A protein surface that mixes acidic, basic and greasy side chains poses an awkward problem: a binder must cover the hydrophobic parts without stranding nearby charges away from water. The site here, formed by helices and adjoining loops of a bacterial acylphosphatase, is such a surface. All structures and binding outcomes below come from a predictive model, not from experiment.

Target sequence: MADREAHVIVSGRVQGVWFRASTKEAADRVGARGWVRNLPDGRVEALIQGSEEQVRAVIDFMKVGPPGARVEDIQVVWKEPDQVYDSFSITYA

Starting antibody Fv: VH: QVQLQQPGAELVMPGASVKLSCKASGYTFTIFYMHWVKQRPGEGLEWIGEIRPENGKTNDNQKFKGKATLTVDKSSSTAYMQLSSLTSEDSAVYYCARINLVLPGPWIIDYWGQGTSVTVSS VL: DIQMTQSPSSLSASLGGKVTITCKASQDVRHLLAWYQHKPGKGPRLLIHYAIRPAPGIPSRFSGSGSGRDYSFSISNLEPVDIATYYCLQLRKTGTFGAGTKLELK

A model of the two together, with the target as the first chain:
């Protein structure tokens, strides 16, 4: 697979502010694939697949989030994809 | 750098069809939606639709359903828009455009072709 | 399809003044709305993206606000170079431009 993959966790005021919905909309706009979900501890987690440019665009969105969010920290781990997603979905833990 | 090359002008007859081209360079053509925008003289801008070159999937403005058909040729990195059943209402400048992945939010149209001026004359 | 109602269709304003333009969407567009400046003979220029964020290099006298269905764009300290037509664009699913607002000097 020629695609890149990033595992992303954001912390701060990131739940209850449309963060997941906004991330999906950003991903869909650039054609990135994967998923985003709320974690029980109040963080938001995503797995993002696509070209490096597409994946970086979604990461860069998540660093700031929608206008109601306050992102205090972001963790990014790049890795090789081991399964292929054909869309970007909101999922649940 | 991103470049979107369009022919400058097309003169066409009412009732005919025309196929407008947009040749892309400076980026990986297949992974970015190509957008099309209409500008009538003295009037505003209208979004026509978008196509994802990788799979040919489109999202279209309902106003242009049946009027505009979007396609791509991946081997030549060229997007096409066919306008059918031309009338004077179709006389306009037609732009192809791509989003700019400016942080944050890569949803902005900010790379524009030069535009093709289509004139439908009797 | 999402409809955009842009108001007013034209404005007349004085140098150094402030103008405000609004766009109302038929559905929630989740801040996926941009504002463009368009002058004759030039391509559109992006001013504000994601409803509230200036594009790179855009002066602070340009601002955007709003959420949901209701968005506003303002220019303060008007200069002669601001004479243009202004458009909103929503791009949540399909795209829709507002009808435009032509800005003129008094």
């Amino acid at each position: 697979m020629a695609d890149r993959e990033a595992h992303v966790i954001v912390s701060g005021r990131v739940q209850g502010v449309w963060f997941r919905a906004s991330t999906k909309e950003a991903a869909d706009r650039v054609g990135a694939r994967g998923w985003v979900r709320n974690l029980p501890d109040g963080r938001v987690e995503a797995l993002i697949q696509g070209s490096e440019e597409q994946v970086r665009a979604v990461i860069d969105f998540m660093k700031v989030g929608p206008p109601g969010a306050r992102v205090e920290d972001i963790q990014v781990v790049w890795k090789e994809p081991d399964q292929v997603y054909d869309s970007f979905s909101i999922t649940y833990a | 750098q991103v470049q979107l090359q369009q022919p400058g002008a097309e003169l066409v007859m009412p009732g005919a069809s025309v196929k407008l081209s947009c040749k892309a360079s400076g980026y990986t053509f297949t992974i970015f939606y190509m957008h099309w925008v209409k500008q009538r003289p003295g009037e505003g801008l209208e979004w026509i639709g978008e196509i994802r070159p990788e799979n040919g999937k489109t999202n279209d403005n309902q106003k242009f359903k049946g009027k505009a058909t979007l396609t791509v040729d991946k081997s030549s990195s060229t997007a096409y828009m066919q306008l059918s059943s031309l009338t004077s209402e179709d006389s306009a400048v037609y732009y192809c455009a791509r989003i700019n992945l400016v942080l944050p939010g890569p949803w902005i149209i900010d790379y524009w072709g030069q535009g093709t001026s289509v004139t439908v004359s009797s | 399809d999402i409809q955009m109602t842009q108001s007013p269709s034209s404005l007349s304003a004085s140098l150094g003044g402030k103008v405000t333009i609004t766009c109302k969407a038929s559905q929630d567009v989740r801040h996926l709305l941009a504002w463009y400046q368009h002058k004759p003979g030039k391509g559109p220029r992006l001013l504000i993206h994601y409803a509230i964020r200036p594009a790179p290099g855009i002066p602070s006298r340009f601002s955007g606000s709003g959420s949901g269905r209701d968005y506003s764009f303002s220019i303060s300290n008007l200069e002669p170079v601001d004479i243009a037509t202004y458009y909103c664009l929503q791009l949540r699913k399909t795209g829709t431009f507002g009808a435009g607002t032509k800005l003129e000097l008094k």

H: and L: mark the heavy and light chains, each numbered sequentially, and residues without a prefix belong to the target. Each variant is compared with its parent, the best design so far. The model cannot place the starting antibody with confidence.

## Variant 1

H:P106->L in CDR-H3 and L:H31->F in CDR-L1 together give a better predicted binder. A defined pose emerges, with H:L106 against F61 and L:F31 against P67. Both are plausible hydrophobic matches, though neither can be credited separately. This variant becomes the parent.

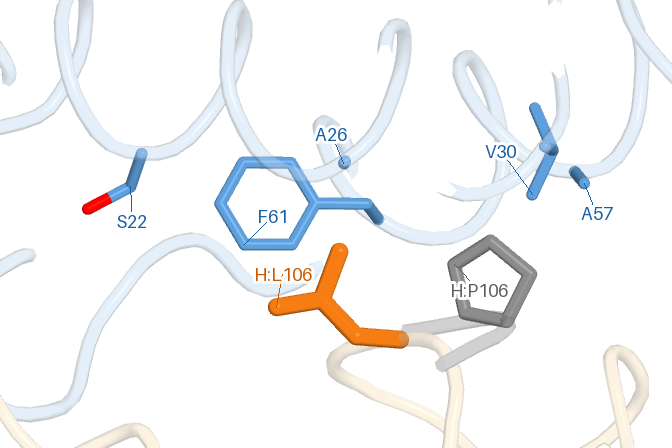
H:P106->L near A26, V30 and F61, with the old side chain gray, the new one orange and target residues blue. Each close-up shows one of several predicted models, with close polar atoms joined by dashes; a bond that most other predictions lack is treated as absent in the text.

## Variant 2

With L:R92->D in CDR-L3, the antibody is less likely to bind, by the model, and the pose becomes uncertain. The arginine forms a salt bridge with E25, so reversing its charge probably turns attraction into repulsion. The parent stays.

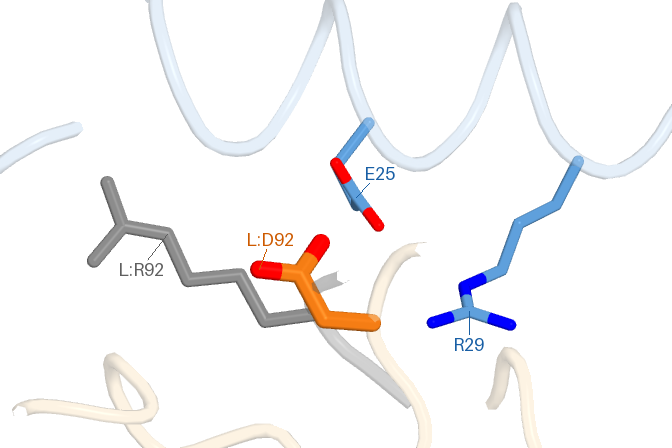
L:R92->D beside E25 and R29.

## Variant 3

Combining H:Y33->F, H:R52->N, L:R53->K and L:K93->Q yields a far poorer predicted binder, with no reliable pose. In the parent, H:Y33 lies against R29 and L:R53 hydrogen-bonds to the G65 backbone, while H:R52 and L:K93 only graze the target. Shortening L:R53 might break its bond, but the blame cannot be assigned, and the set is dropped.

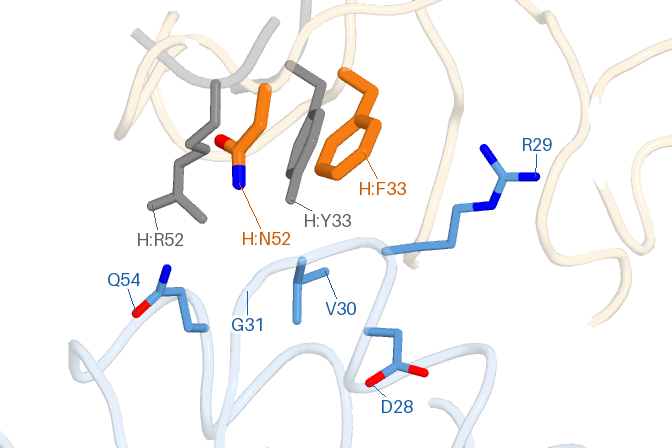
H:Y33->F and H:R52->N near D28, R29, G31 and Q54.

## Variant 4

H:Y33->R, L:F31->Y, L:R53->G and L:T94->I make binding far less likely, by the model. Again no clear pose forms. Arginine at H:33 would face the like-charged R29, and glycine at L:53 has no side chain to reach G65. Either could matter, as could the hydroxyl added near P67. None is kept.

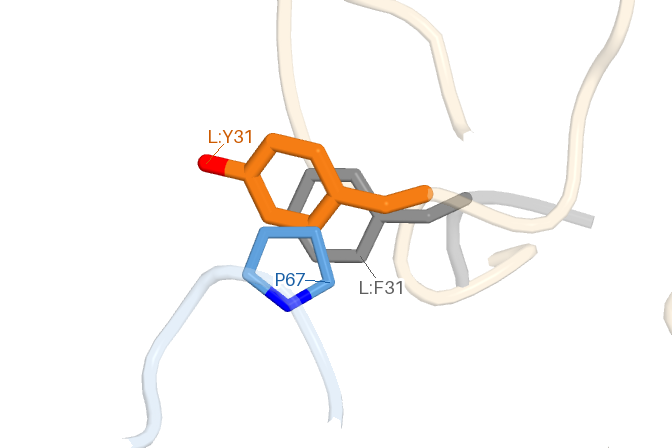
L:F31->Y beside P67, with the variant overlaid on the parent's pose.

## Variant 5

H:Y33->F alone, in CDR-H1, leaves predicted binding essentially unchanged. Phenylalanine rests on R29 as tyrosine does, suggesting that the ring matters more than the hydroxyl. This mutation alone therefore does not explain variant 3. The parent keeps its tyrosine.

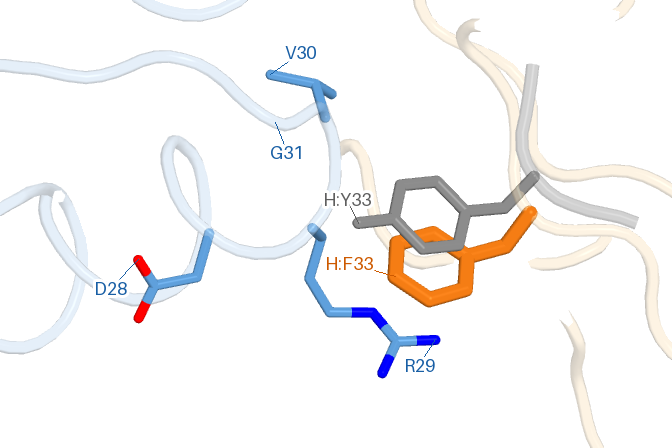
H:Y33->F near D28, R29 and V30.

## Variant 6

H:N100->D in CDR-H3 produces a far better predicted binder. Neither residue holds a steady contact with the target, but the loop's contacts shift. H:L101 leaves V30 and H:W107 leaves R29, while H:V102 meets A26, H:L103 meets A57 and H:P104 meets D60. The aspartate probably acts indirectly, by favoring a different loop arrangement. This is the new parent.

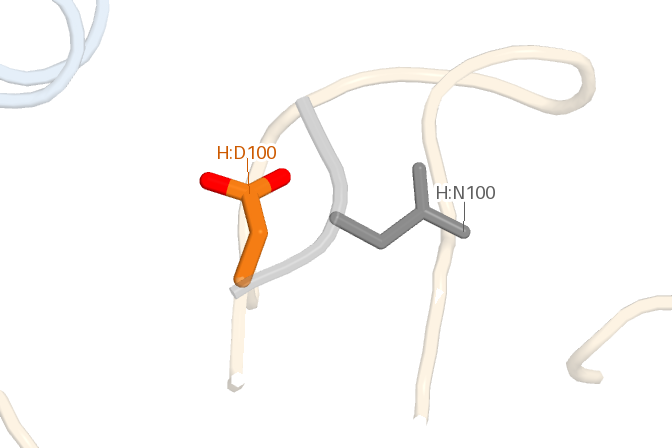
H:N100->D, with the parent overlaid on the new pose and no target residue near enough to draw.

## Variant 7

The pair H:L103->S and H:W107->Q is far less likely to bind, by the model. In the parent, H:L103 covers A57, and H:W107 lies across E53, R56, A57 and D60, hydrogen-bonding to D60. Neither smaller, polar replacement keeps a steady contact, and both are discarded.

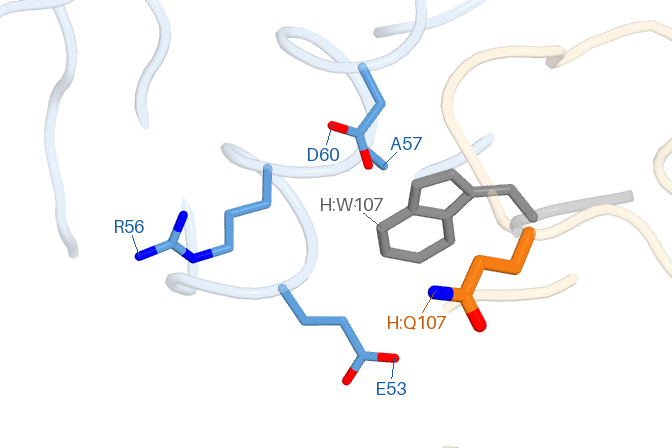
H:W107->Q near E53, R56, A57 and D60.

## Variant 8

On its own, H:W107->Q also gives a far poorer predicted binder. Losing the tryptophan's contacts is thus enough for a large setback, leaving the cost of H:L103->S unknown. Glutamine can donate a hydrogen bond, but it lacks the broad, flat ring that seems to suit this helix face. Tryptophan stays.

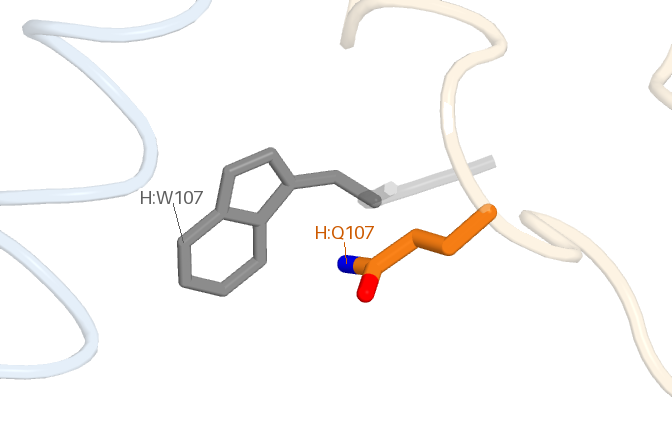
H:W107->Q, with the parent superimposed on the new pose and no target residue in drawing range.

## Variant 9

H:L106->E lowers the modelled likelihood of binding. In the current parent, the leucine no longer touches the target steadily. Glutamate gains a salt bridge with R56 but also sits near D60, whose repulsion may outweigh it. A new charge has to suit all its neighbors. The parent is retained.

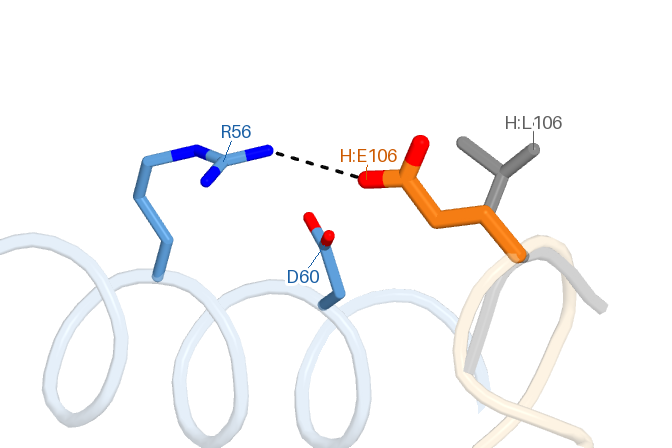
H:L106->E beside R56 and D60.

## Variant 10

With L:A51->V in CDR-L2, the antibody is about as likely to bind as before, by the model. Valine brushes P67, where alanine has no steady contact. L:F31 gains W18 and L:R53 gains V64, but H:P104 loses F61 and V64, so the changes may cancel. The parent does not change.

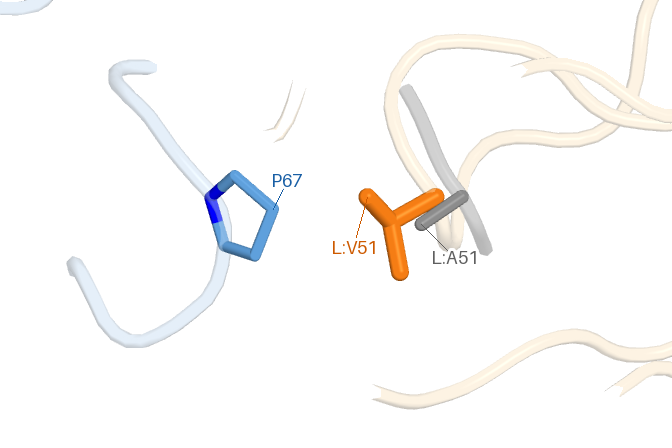
L:A51->V next to P67.

## Variant 11

A far poorer predicted binder results from L:R53->Y in CDR-L2. Tyrosine leans on V64 but gives up arginine's hydrogen bond to the G65 backbone. The heavy chain shifts too: it gains contacts with E53 and R29, while H:P104 loses D60 and H:W107 loses E53 and R56. The arginine, which is kept, may help anchor the whole pose.

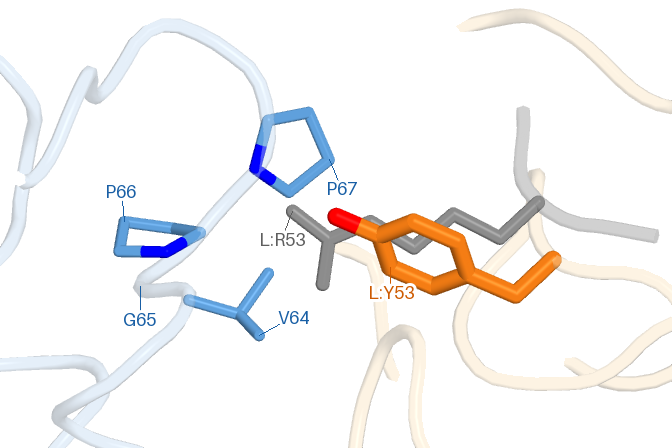
L:R53->Y near V64, G65, P66 and P67.

## Variant 12

H:V102->M, H:P104->N, H:W107->F and L:D28->S together make a poorer predicted binder. Methionine extends from A26 to S22, E25 and F61. Asparagine bonds to the D60 backbone and keeps V64, but loses proline's contact with F61. Phenylalanine preserves tryptophan's packing without its hydrogen bond, and serine loses a faint touch on W18. No single cause stands out, and the set is dropped.

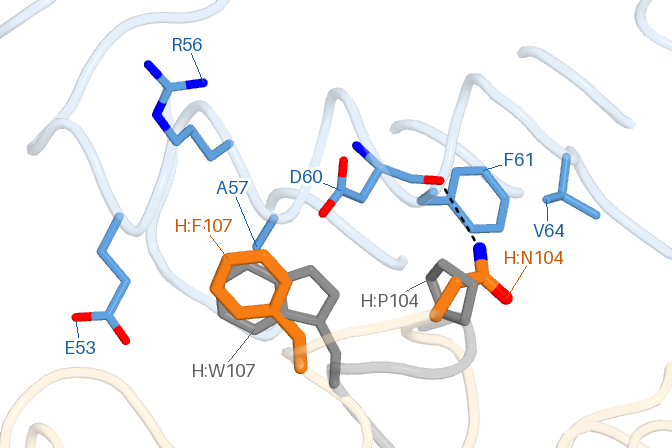
H:W107->F and H:P104->N near E53, R56, A57, D60, F61 and V64.

## Variant 13

By the model, H:W107->K with L:R30->K is far less likely to bind. Like glutamine, lysine at H:107 holds no steady contact, despite the acidic residues around tryptophan's site. L:K30 still lies on W18 but loses arginine's salt bridge with E25. Variant 8 makes the missing ring a likely contributor. The parent stands.

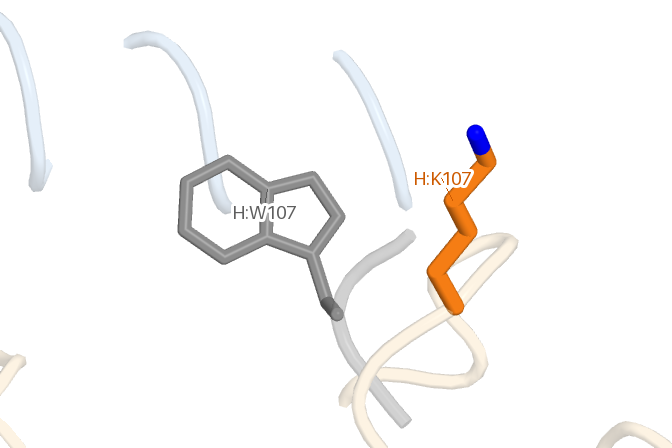
H:W107->K, with the parent laid over the new pose and no target residue close enough to show.

## Variant 14

H:V102->I, H:L106->E, H:I108->G and L:A51->V combine into a better predicted binder. Isoleucine keeps valine's contact with A26 and adds E25 and F61. L:V51 grazes P67, and L:F31 gains W18 and P66. Positions H:106 and H:108 have no steady contact before or after, so the glutamate is no longer seen near D60.

Alone, H:L106->E is unfavorable and L:A51->V neutral, so context evidently matters. Fuller packing at H:102 or a more flexible loop with H:G108 could explain the gain, but neither is tested separately. All four mutations pass into the new parent.

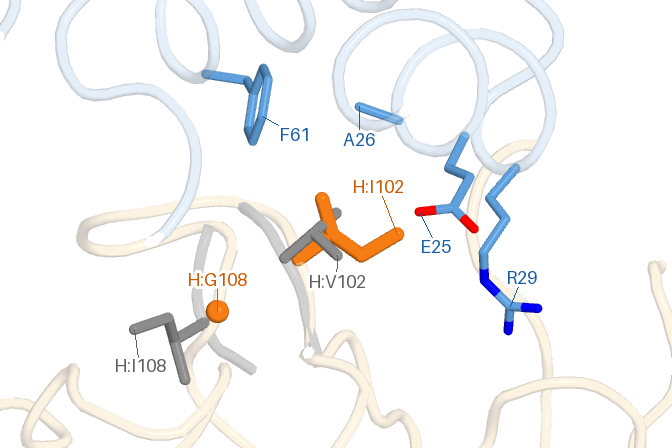
H:V102->I and H:I108->G, shown with E25, A26, R29 and F61.

## Variant 15

L:F31->M plus L:R53->H is a far poorer predicted binder. Methionine keeps P67 but loses phenylalanine's contacts with W18 and P66. Histidine only skims V64 and lacks the bond to G65, echoing the loss seen with tyrosine. Both changes may contribute, and neither is adopted.

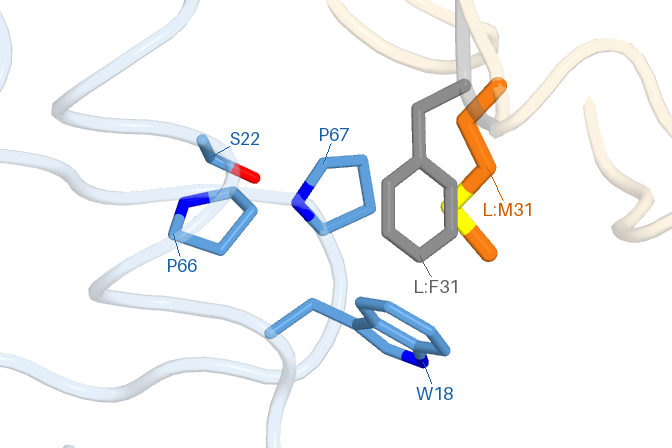
L:F31->M near W18, S22, P66 and P67.

## Variant 16

H:R52->K in CDR-H2 makes little difference to predicted binding. Arginine hydrogen-bonds to the backbone of D28, and lysine to that of R29. Either long, basic side chain apparently finds a partner at this helix end. The parent keeps arginine.

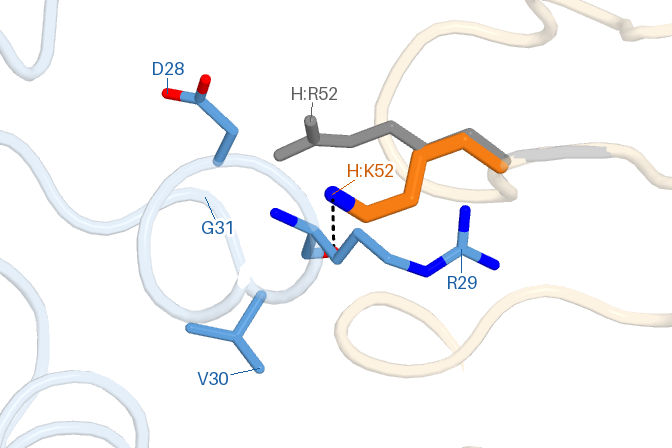
H:R52->K beside D28, R29, V30 and G31.

## Variant 17

L:R30->Y, L:L32->H, L:Y50->W and L:R92->K leave the antibody less likely to bind, by the model. L:Y30 keeps W18 but loses the salt bridge with E25. L:W50 retains F61, P66 and P67 but not the hydrogen bond to S22. L:H32 packs against and bonds to E25, which leucine only grazes, and L:K92 brushes it where arginine now has no steady contact. These gains seemingly fail to repay the losses, and the parent stays.

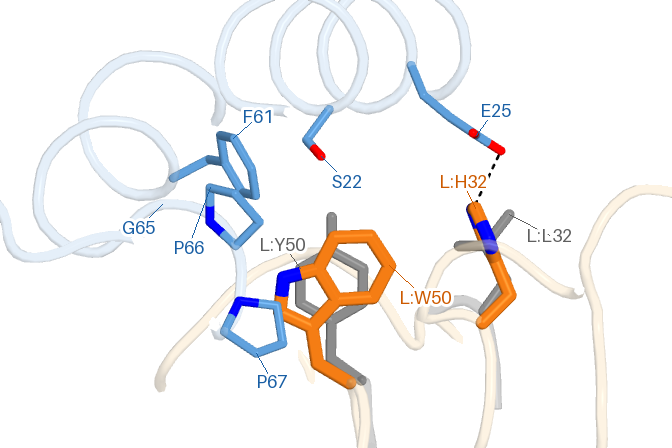
L:Y50->W and L:L32->H near S22, E25, F61, P66 and P67.

## What the target wants

The best design is variant 14, a far better predicted binder than the start, with a confidently modelled interface. It carries H:N100->D, H:V102->I, H:P106->E, H:I108->G, L:H31->F and L:A51->V.

Final sequence: VH: QVQLQQPGAELVMPGASVKLSCKASGYTFTIFYMHWVKQRPGEGLEWIGEIRPENGKTNDNQKFKGKATLTVDKSSSTAYMQLSSLTSEDSAVYYCARIDLILPGEWGIDYWGQGTSVTVSS VL: DIQMTQSPSSLSASLGGKVTITCKASQDVRFLLAWYQHKPGKGPRLLIHYVIRPAPGIPSRFSGSGSGRDYSFSISNLEPVDIATYYCLQLRKTGTFGAGTKLELK

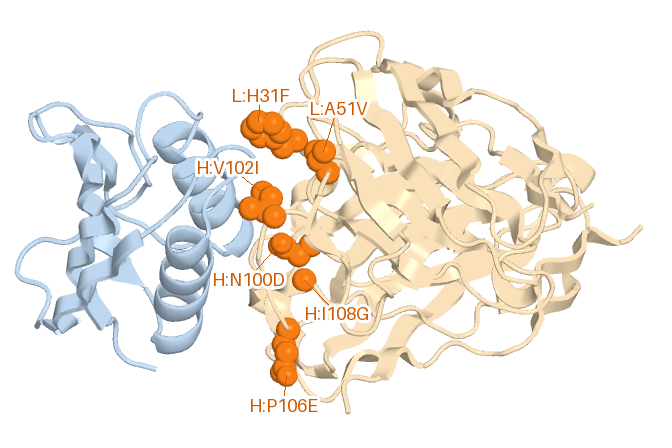
The final complex, with the target pale blue, the binder pale orange and side chains changed from the start as orange spheres.

The predictions favor a CDR-H3 that lays nonpolar side chains across the helices: H:I102 on A26 and F61, H:L103 on A57, H:P104 on F61 and V64, and above all tryptophan at H:107, which spans E53 to D60 and bonds to D60. Aspartate at H:100 appears to support this arrangement without touching the target.

On the light chain, they favor aromatic rings at L:31 and L:50 against P66 and P67, with the L:Y50 hydroxyl reaching S22. Arginine at L:53 bonds to the G65 backbone, and arginine at L:30 pairs with E25 while covering W18. Around R29, H:E50 supplies a salt bridge, H:33 accepts tyrosine or phenylalanine, and H:52 accepts arginine or lysine. H:T28 and H:I31 meet E53 at the edge.

The model argues against glutamine or lysine at H:107, replacing L:R53, and placing acidic residues close to E25 or D60. It favors preserving these anchors over trading them for extra contacts.